Designing a minibinder against a fungal thioesterase domain

The target was a thioesterase domain-containing protein from Saitoella complicata, possibly a single domain of it.

Target sequence: MSDSSPKSSDADKIAYLTSILTSPLMSSGHQKHLLRTLKAVSVDDDWNIVLEMEVDDELCNPMGNLHGGAMALIVDVCTSFSGMGRGIGIAVSRNLSVSYLRPAPSGCKIQIETEVVSISKRMTLYRCTIRDAETKKIIAIGEHDKAILGGSHKL

The site spanned helices, strands and connecting loops, and the starting binder laid two helices across it.

Starting binder, 64 residues: MKKKKSREEKVEIVEIIIELFPEFVEEYRRRVKESGGGPSEESAEIFLELMERFFELVKELLDR

The binder's first helix ran from the target's Asp44 and Trp47, past Ala40, Phe81 and Leu35, to Lys32. Its second helix reached the target's Leu17, Met84 and Ile90. All structures and outcomes here were model predictions, and none came from an experiment. Each candidate carried one or more replacements in the binder and was compared with the baseline, the best design up to that point.

Gly38Asp was worth a look because it left predicted binding about where it was. Neither side chain at this binder loop position held a steady contact with the target, so the new charge apparently had no partner. The binder's Met51 picked up the target's Ile90, but the baseline stayed.

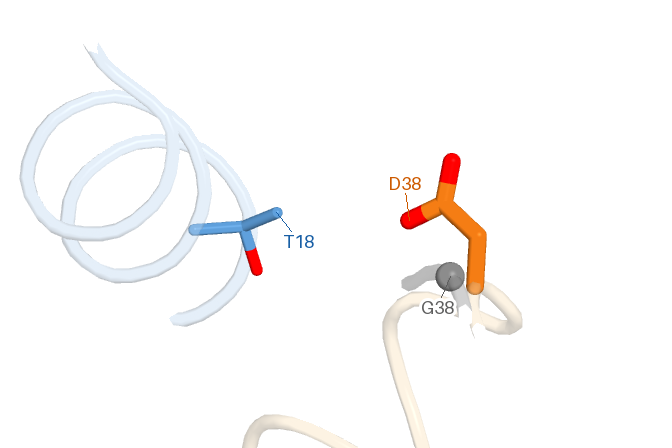
Gly38Asp near target Thr18, with the old binder laid onto the new pose, the old residue gray, the new orange and the target's residues blue. Here and below, any dashes link polar atoms that lie close in one sampled model; the discussion ignores those that don't recur across predictions.

Modelling placed Glu15Gln above the baseline. Both side chains, on the first helix, hydrogen-bonded to the backbone of the target's Ala40, although glutamine gave up the packing there. The binder's Val11 gained the target's Val41, and its Val14 gained Ile49. A neutral amide, able to donate as well as accept hydrogen bonds, may have suited this strand better than a charge. Gln15 entered the baseline.

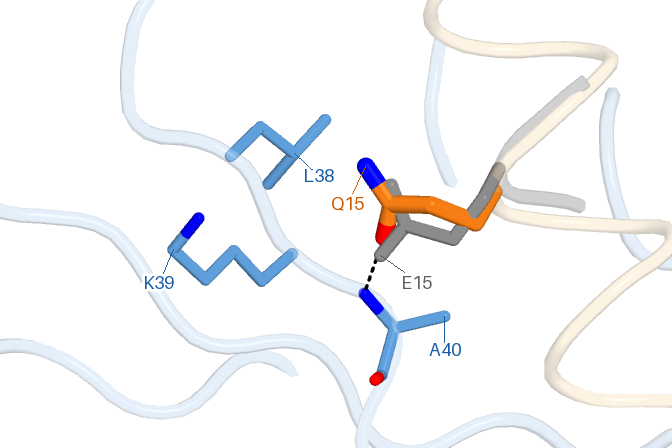
Glu15Gln beside target Leu38, Lys39 and Ala40.

It seemed that Lys10Tyr/Glu26Phe was highly unfavorable to predicted binding, and the binder could not be placed reliably. In the first helix, Lys10 had lain against the target's Val43 and Trp47 and hydrogen-bonded to the Asp44 backbone, while Glu26 had formed a salt bridge with the target's Lys32. Aromatic rings probably served these polar partners poorly, though neither replacement was tested alone.

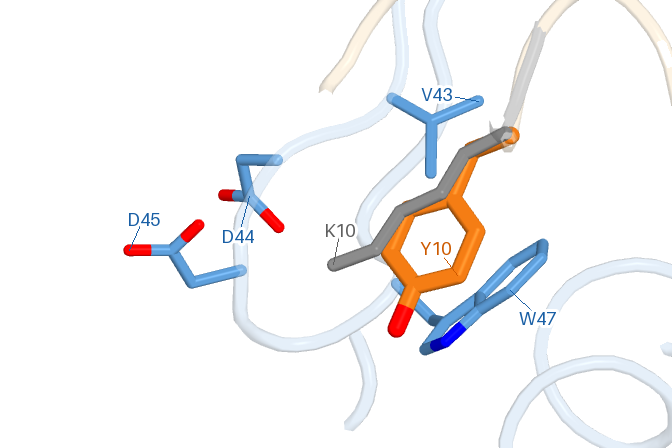
Lys10Tyr, laid onto the earlier pose, with target Val43, Asp44, Asp45 and Trp47.

For Val58Trp/Lys59Tyr, the interface was predicted to bind far worse, and no dependable pose emerged. On the second helix, Val58 had only grazed the target's Met84, and Lys59 had no lasting contact. Those sparse contacts did not explain the loss, though the large rings may have lacked room.

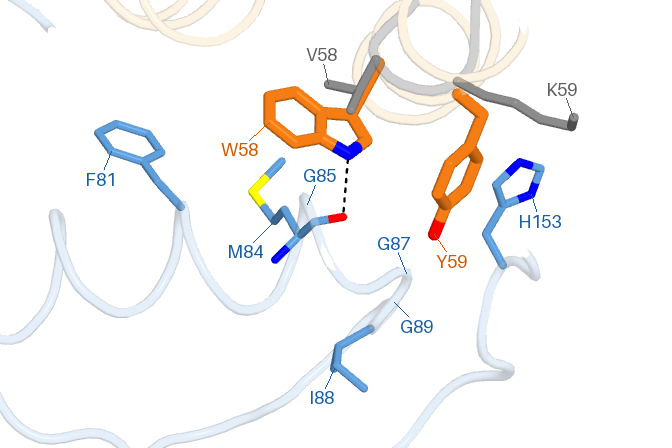
Val58Trp/Lys59Tyr near target Met84 and Gly85.

With Ile18Asn/Phe47Gly, engagement with the target was expected to be severely impaired, and the binder's position became uncertain. Ile18 in the first helix had rested on the target's Leu38 and Phe81, and Phe47 in the second on its Leu17, Leu21 and Met26. The pair removed hydrophobic surface from both helices, and glycine may also have loosened the second.

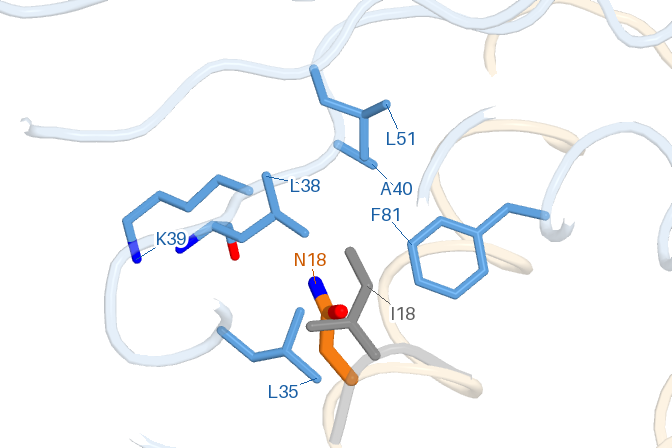
Ile18Asn, laid onto the earlier pose, among target Leu35, Leu38 and Phe81.

The consequence of Ile17Met/Phe55Trp was that predicted binding improved. Met17 in the first helix kept isoleucine's contacts with the target's Phe81 and Met84. Trp55 in the second retained the target's Met84 and Gly89 and exchanged Ile90 for Gly87 and Ile88. A broad ring plausibly fitted this loop, where glycines leave the backbone accessible, but the credit belonged to the pair. Both were carried forward.

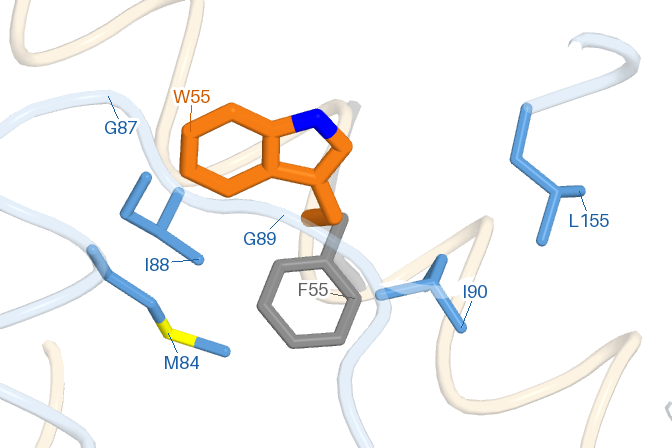
Phe55Trp with target Met84 and the loop from Gly87 to Ile90.

Val11Gly merited a look because it impaired predicted binding. Valine, on the first helix, had covered the target's strand at Ala40, Val41 and Ser42, whereas glycine only brushed Ala40 and Val43. Contacts gained elsewhere did not compensate. This single replacement suggested that the strand needed a side chain against it, although glycine's weak helix-forming tendency could have contributed.

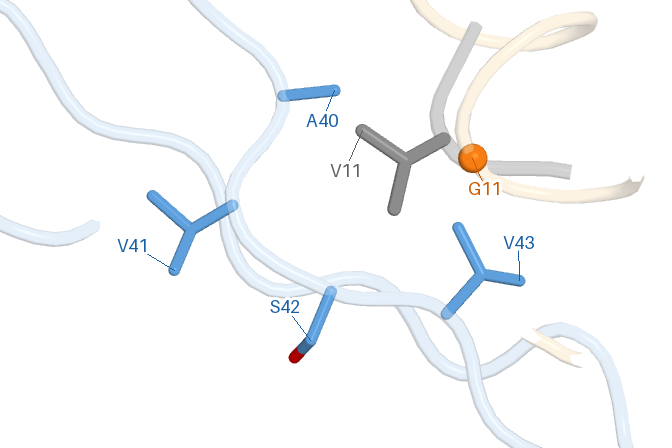
Val11Gly opposite target Ala40, Val41, Ser42 and Val43.

The predictions put Val25Leu/Arg29Asp above the baseline. Position 25 in the first helix shifted from the target's Leu25, Met26 and Gln31 to its Gln31 and Lys32. Arg29 had hydrogen-bonded to the target's backbone at Met26 and Ser28, while Asp29 hydrogen-bonded to Ser28 and formed a salt bridge with Lys32. The binder's Glu23 lost its bridge to Lys32, and its Glu26 gained one to the target's Arg36. An acid plausibly suited this basic patch, though leucine's share was unknown. Both joined the baseline.

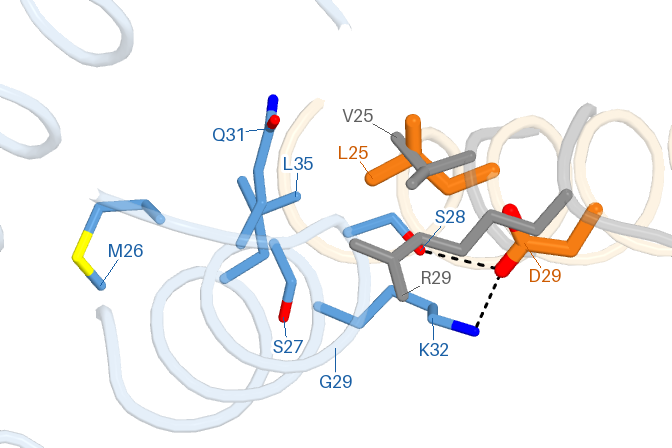
Val25Leu/Arg29Asp with target Ser28, Gln31 and Lys32.

Placed in the baseline, Glu41Arg/Trp55Phe appeared unfavorable to predicted binding. On the second helix, Arg41 reached the target's Ile14, where glutamate had made no steady contact. Phe55 traded the target's Gly87 and Ile88 for Ile90 and Leu155, and the binder's Val58 lost the target's Met84. This was consistent with a preference for tryptophan, but arginine could also have been responsible.

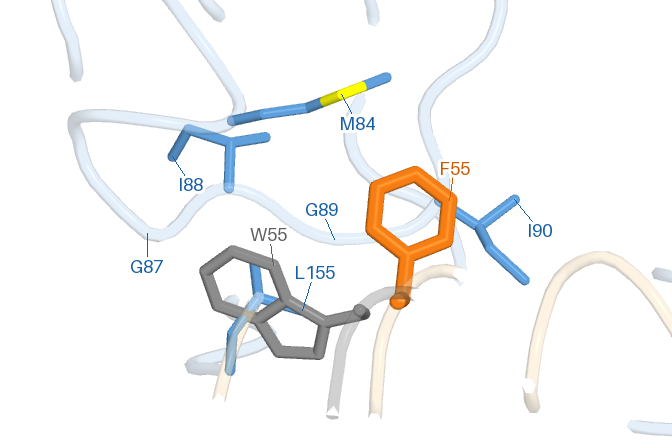
Trp55Phe with target Met84, Gly87, Ile88, Ile90 and Leu155.

The Ala44Val/Phe47Tyr interface was modelled as binding worse. Both positions lay in the second helix. Valine added the target's Ile14 and Thr18 to alanine's contact with Leu17, and tyrosine met the target's Leu21, while Phe47 by then had no steady partner. These added contacts did not account for the decline.

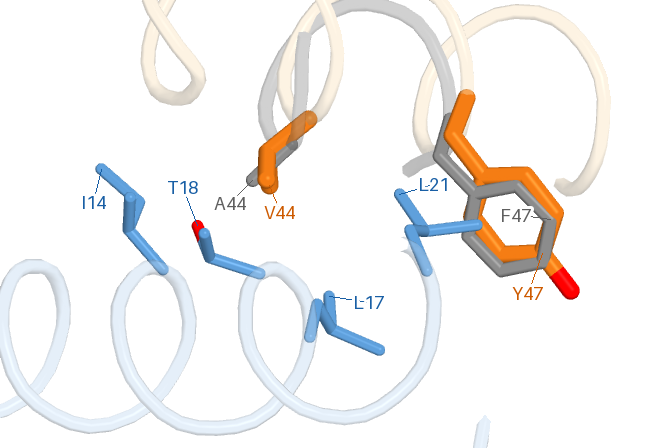
Ala44Val/Phe47Tyr facing target Ile14, Leu17, Thr18 and Leu21.

If the binder took on Glu41Phe, its engagement was expected to be preserved. Unlike glutamate, the ring on the second helix lay against the target's Asp10, Lys13, Ile14 and Leu17. Covering this partly charged surface apparently brought no net benefit, and the baseline kept Glu41.

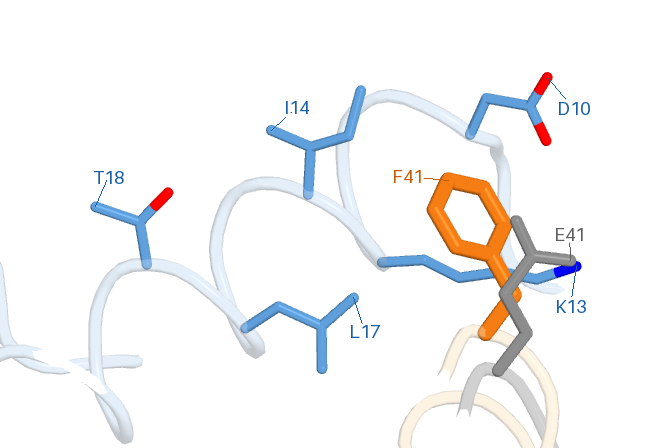
Glu41Phe with target Asp10, Lys13, Ile14 and Leu17.

With Lys59Arg, predicted binding held. Neither basic side chain on the second helix engaged the target steadily, which probably explained why exchanging them mattered little. The binder's Ala44 gained the target's Thr18, but the replacement was not kept.

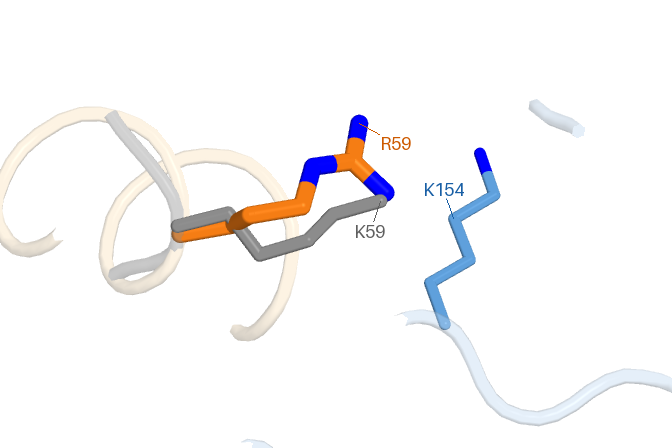
Lys59Arg near target Lys154.

Glu26Leu/Phe47Tyr deserved a look because it weakened predicted binding. Leu26 in the first helix still touched the target's Lys32 but could not form the salt bridge to Arg36, and the binder's Asp29 lost its hydrogen bond to the target's Ser28. Tyr47 gained the target's Leu17 and Leu21. The polar losses offered one explanation, but Tyr47 had now appeared in two poorer candidates and remained suspect.

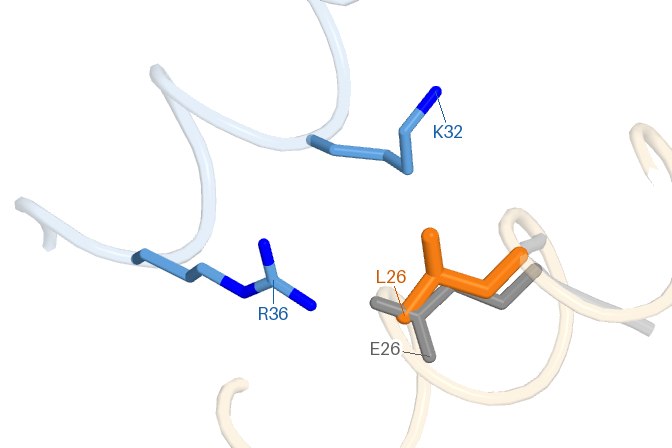
Glu26Leu beside target Lys32 and Arg36.

Modelling placed Met1Ser/Ser35Glu level with the baseline. The binder's first residue and position 35 in its first helix made no steady target contact before or after, so their chemistry presumably mattered little to the interface. Neither replacement was retained.

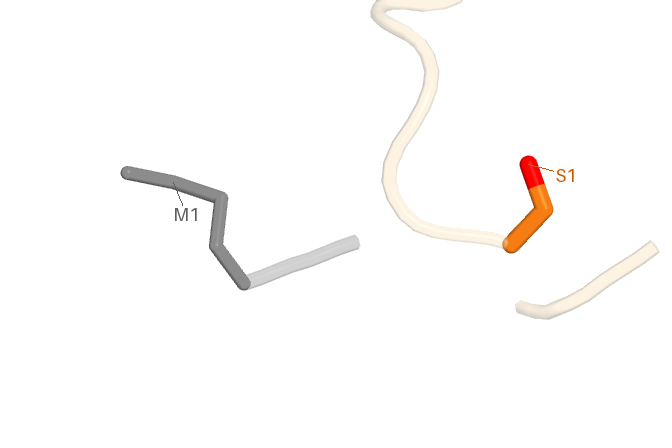
Met1Ser, with the old binder laid onto the new pose and no target residue close enough to draw.

Phe21Arg/Leu48Asp seemed strongly unfavorable to predicted binding. In the first helix, Phe21 had leaned on the target's Leu35, whereas Arg21 hydrogen-bonded to its Gln31 and lay against Val77 and Phe81. Position 48 in the second helix only skimmed the target's Ile90 in either form. The salt bridge from binder Glu26 to target Arg36 disappeared. Placing charges near nonpolar groups probably cost more than the new hydrogen bond repaid.

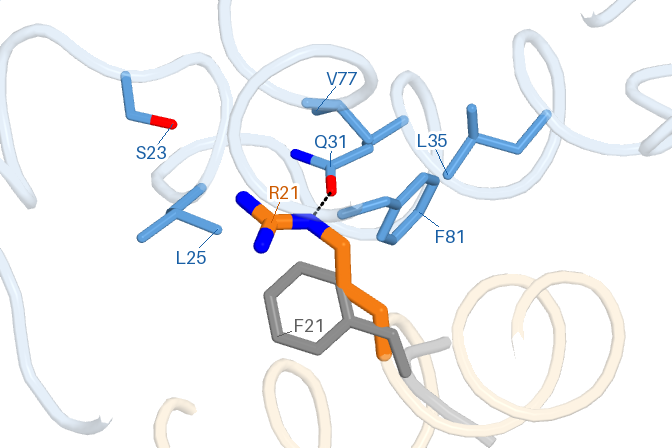
Phe21Arg among target Gln31, Leu35, Val77 and Phe81.

For Phe21Arg/Tyr28His, the computed interface bound worse. Arg21 again hydrogen-bonded to the target's Gln31, this time touching Leu35 and Val77, and the bridge to the target's Arg36 was again lost. His28 in the first helix reached the target's Leu21, where tyrosine had no steady contact. The milder decline hinted that Asp48 had added to the previous loss.

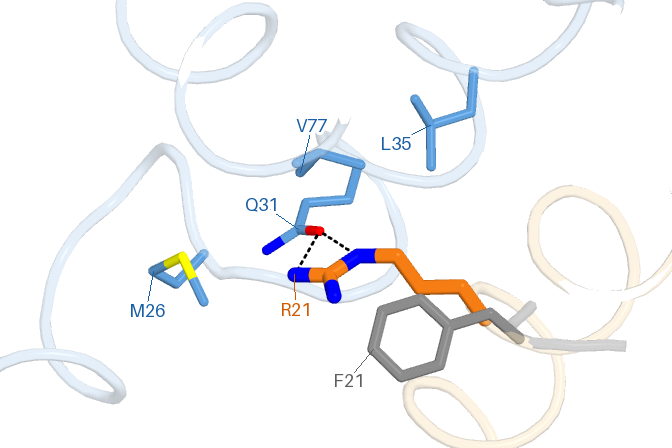
Phe21Arg with target Met26, Gln31, Leu35 and Val77.

With Ala44Val/Leu48Asp, engagement was expected to be greatly impaired. The pose shifted, and these second-helix positions lost their hold on the target's Leu17 and their light touch on its Ile90. The binder's Asp29 parted from the target's Ser28 and Lys32, and its Trp55 from Gly87. Both candidates containing Asp48 fared very poorly, suggesting that a charge there disturbed how the helix sat, although it was never tested alone.

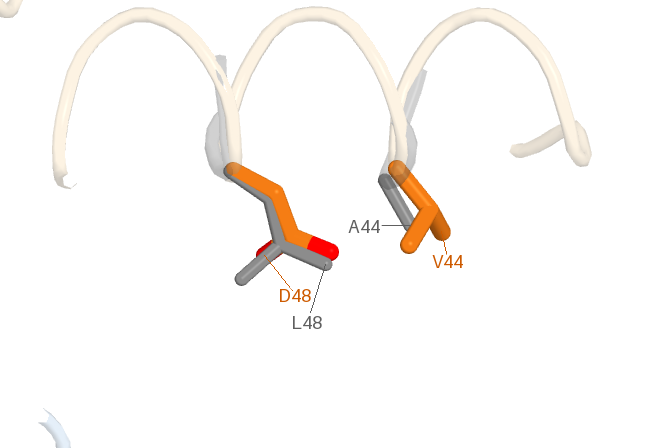
Ala44Val/Leu48Asp, with the old binder laid onto the new pose and no target residue close enough to draw.

The best design overall carried Glu15Gln/Ile17Met/Val25Leu/Arg29Asp/Phe55Trp. It was predicted to bind far better than the starting binder, with a confidently modelled interface.

Final binder: MKKKKSREEKVEIVQIMIELFPEFLEEYDRRVKESGGGPSEESAEIFLELMERFWELVKELLDR

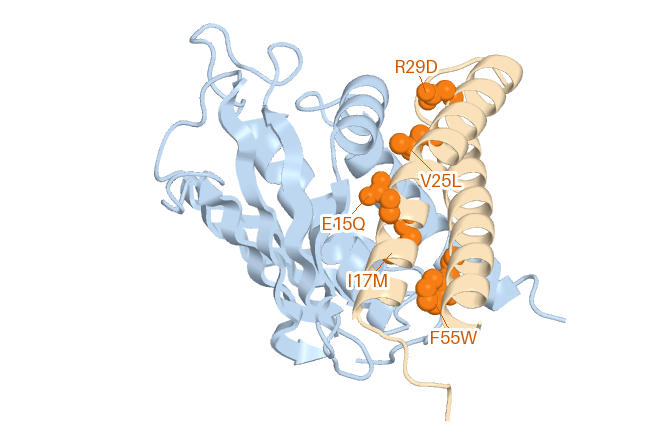
The final complex, with the target pale blue, the binder pale orange and side chains that differ from the start as orange spheres.

The predictions favored a hydrophobic center with matched polar edges. On the binder's first helix, that meant a nonpolar side chain such as Val11 against the target's strand, with Val14, Met17, Ile18 and Phe21 covering the surface around the target's Trp47, Phe81 and Leu35. Neutral Gln15 was preferred at the target's Ala40 backbone. Toward one end, the binder's Arg7 and Lys10 met the target's Asp44 and Asp45. Toward the other, Leu25 and the acids Glu26 and Asp29 met the target's Ser28, Gln31, Lys32 and Arg36. On the second helix, the favored design set a broad aromatic, Trp55, over the target's Met84 and glycine-rich loop, with Phe54, Val58 and Leu62 nearby.

The predictions argued against glycine at binder position 11 and, with less certainty because the replacements came in pairs, against charges at 21 and 48, valine at 44, tyrosine or glycine at 47, asparagine at 18, removing the charges at 10 and 26, and large rings at 58 and 59. Added contacts around the target's Ile14, Leu17 and Leu21 brought no predicted gain in the candidates tried.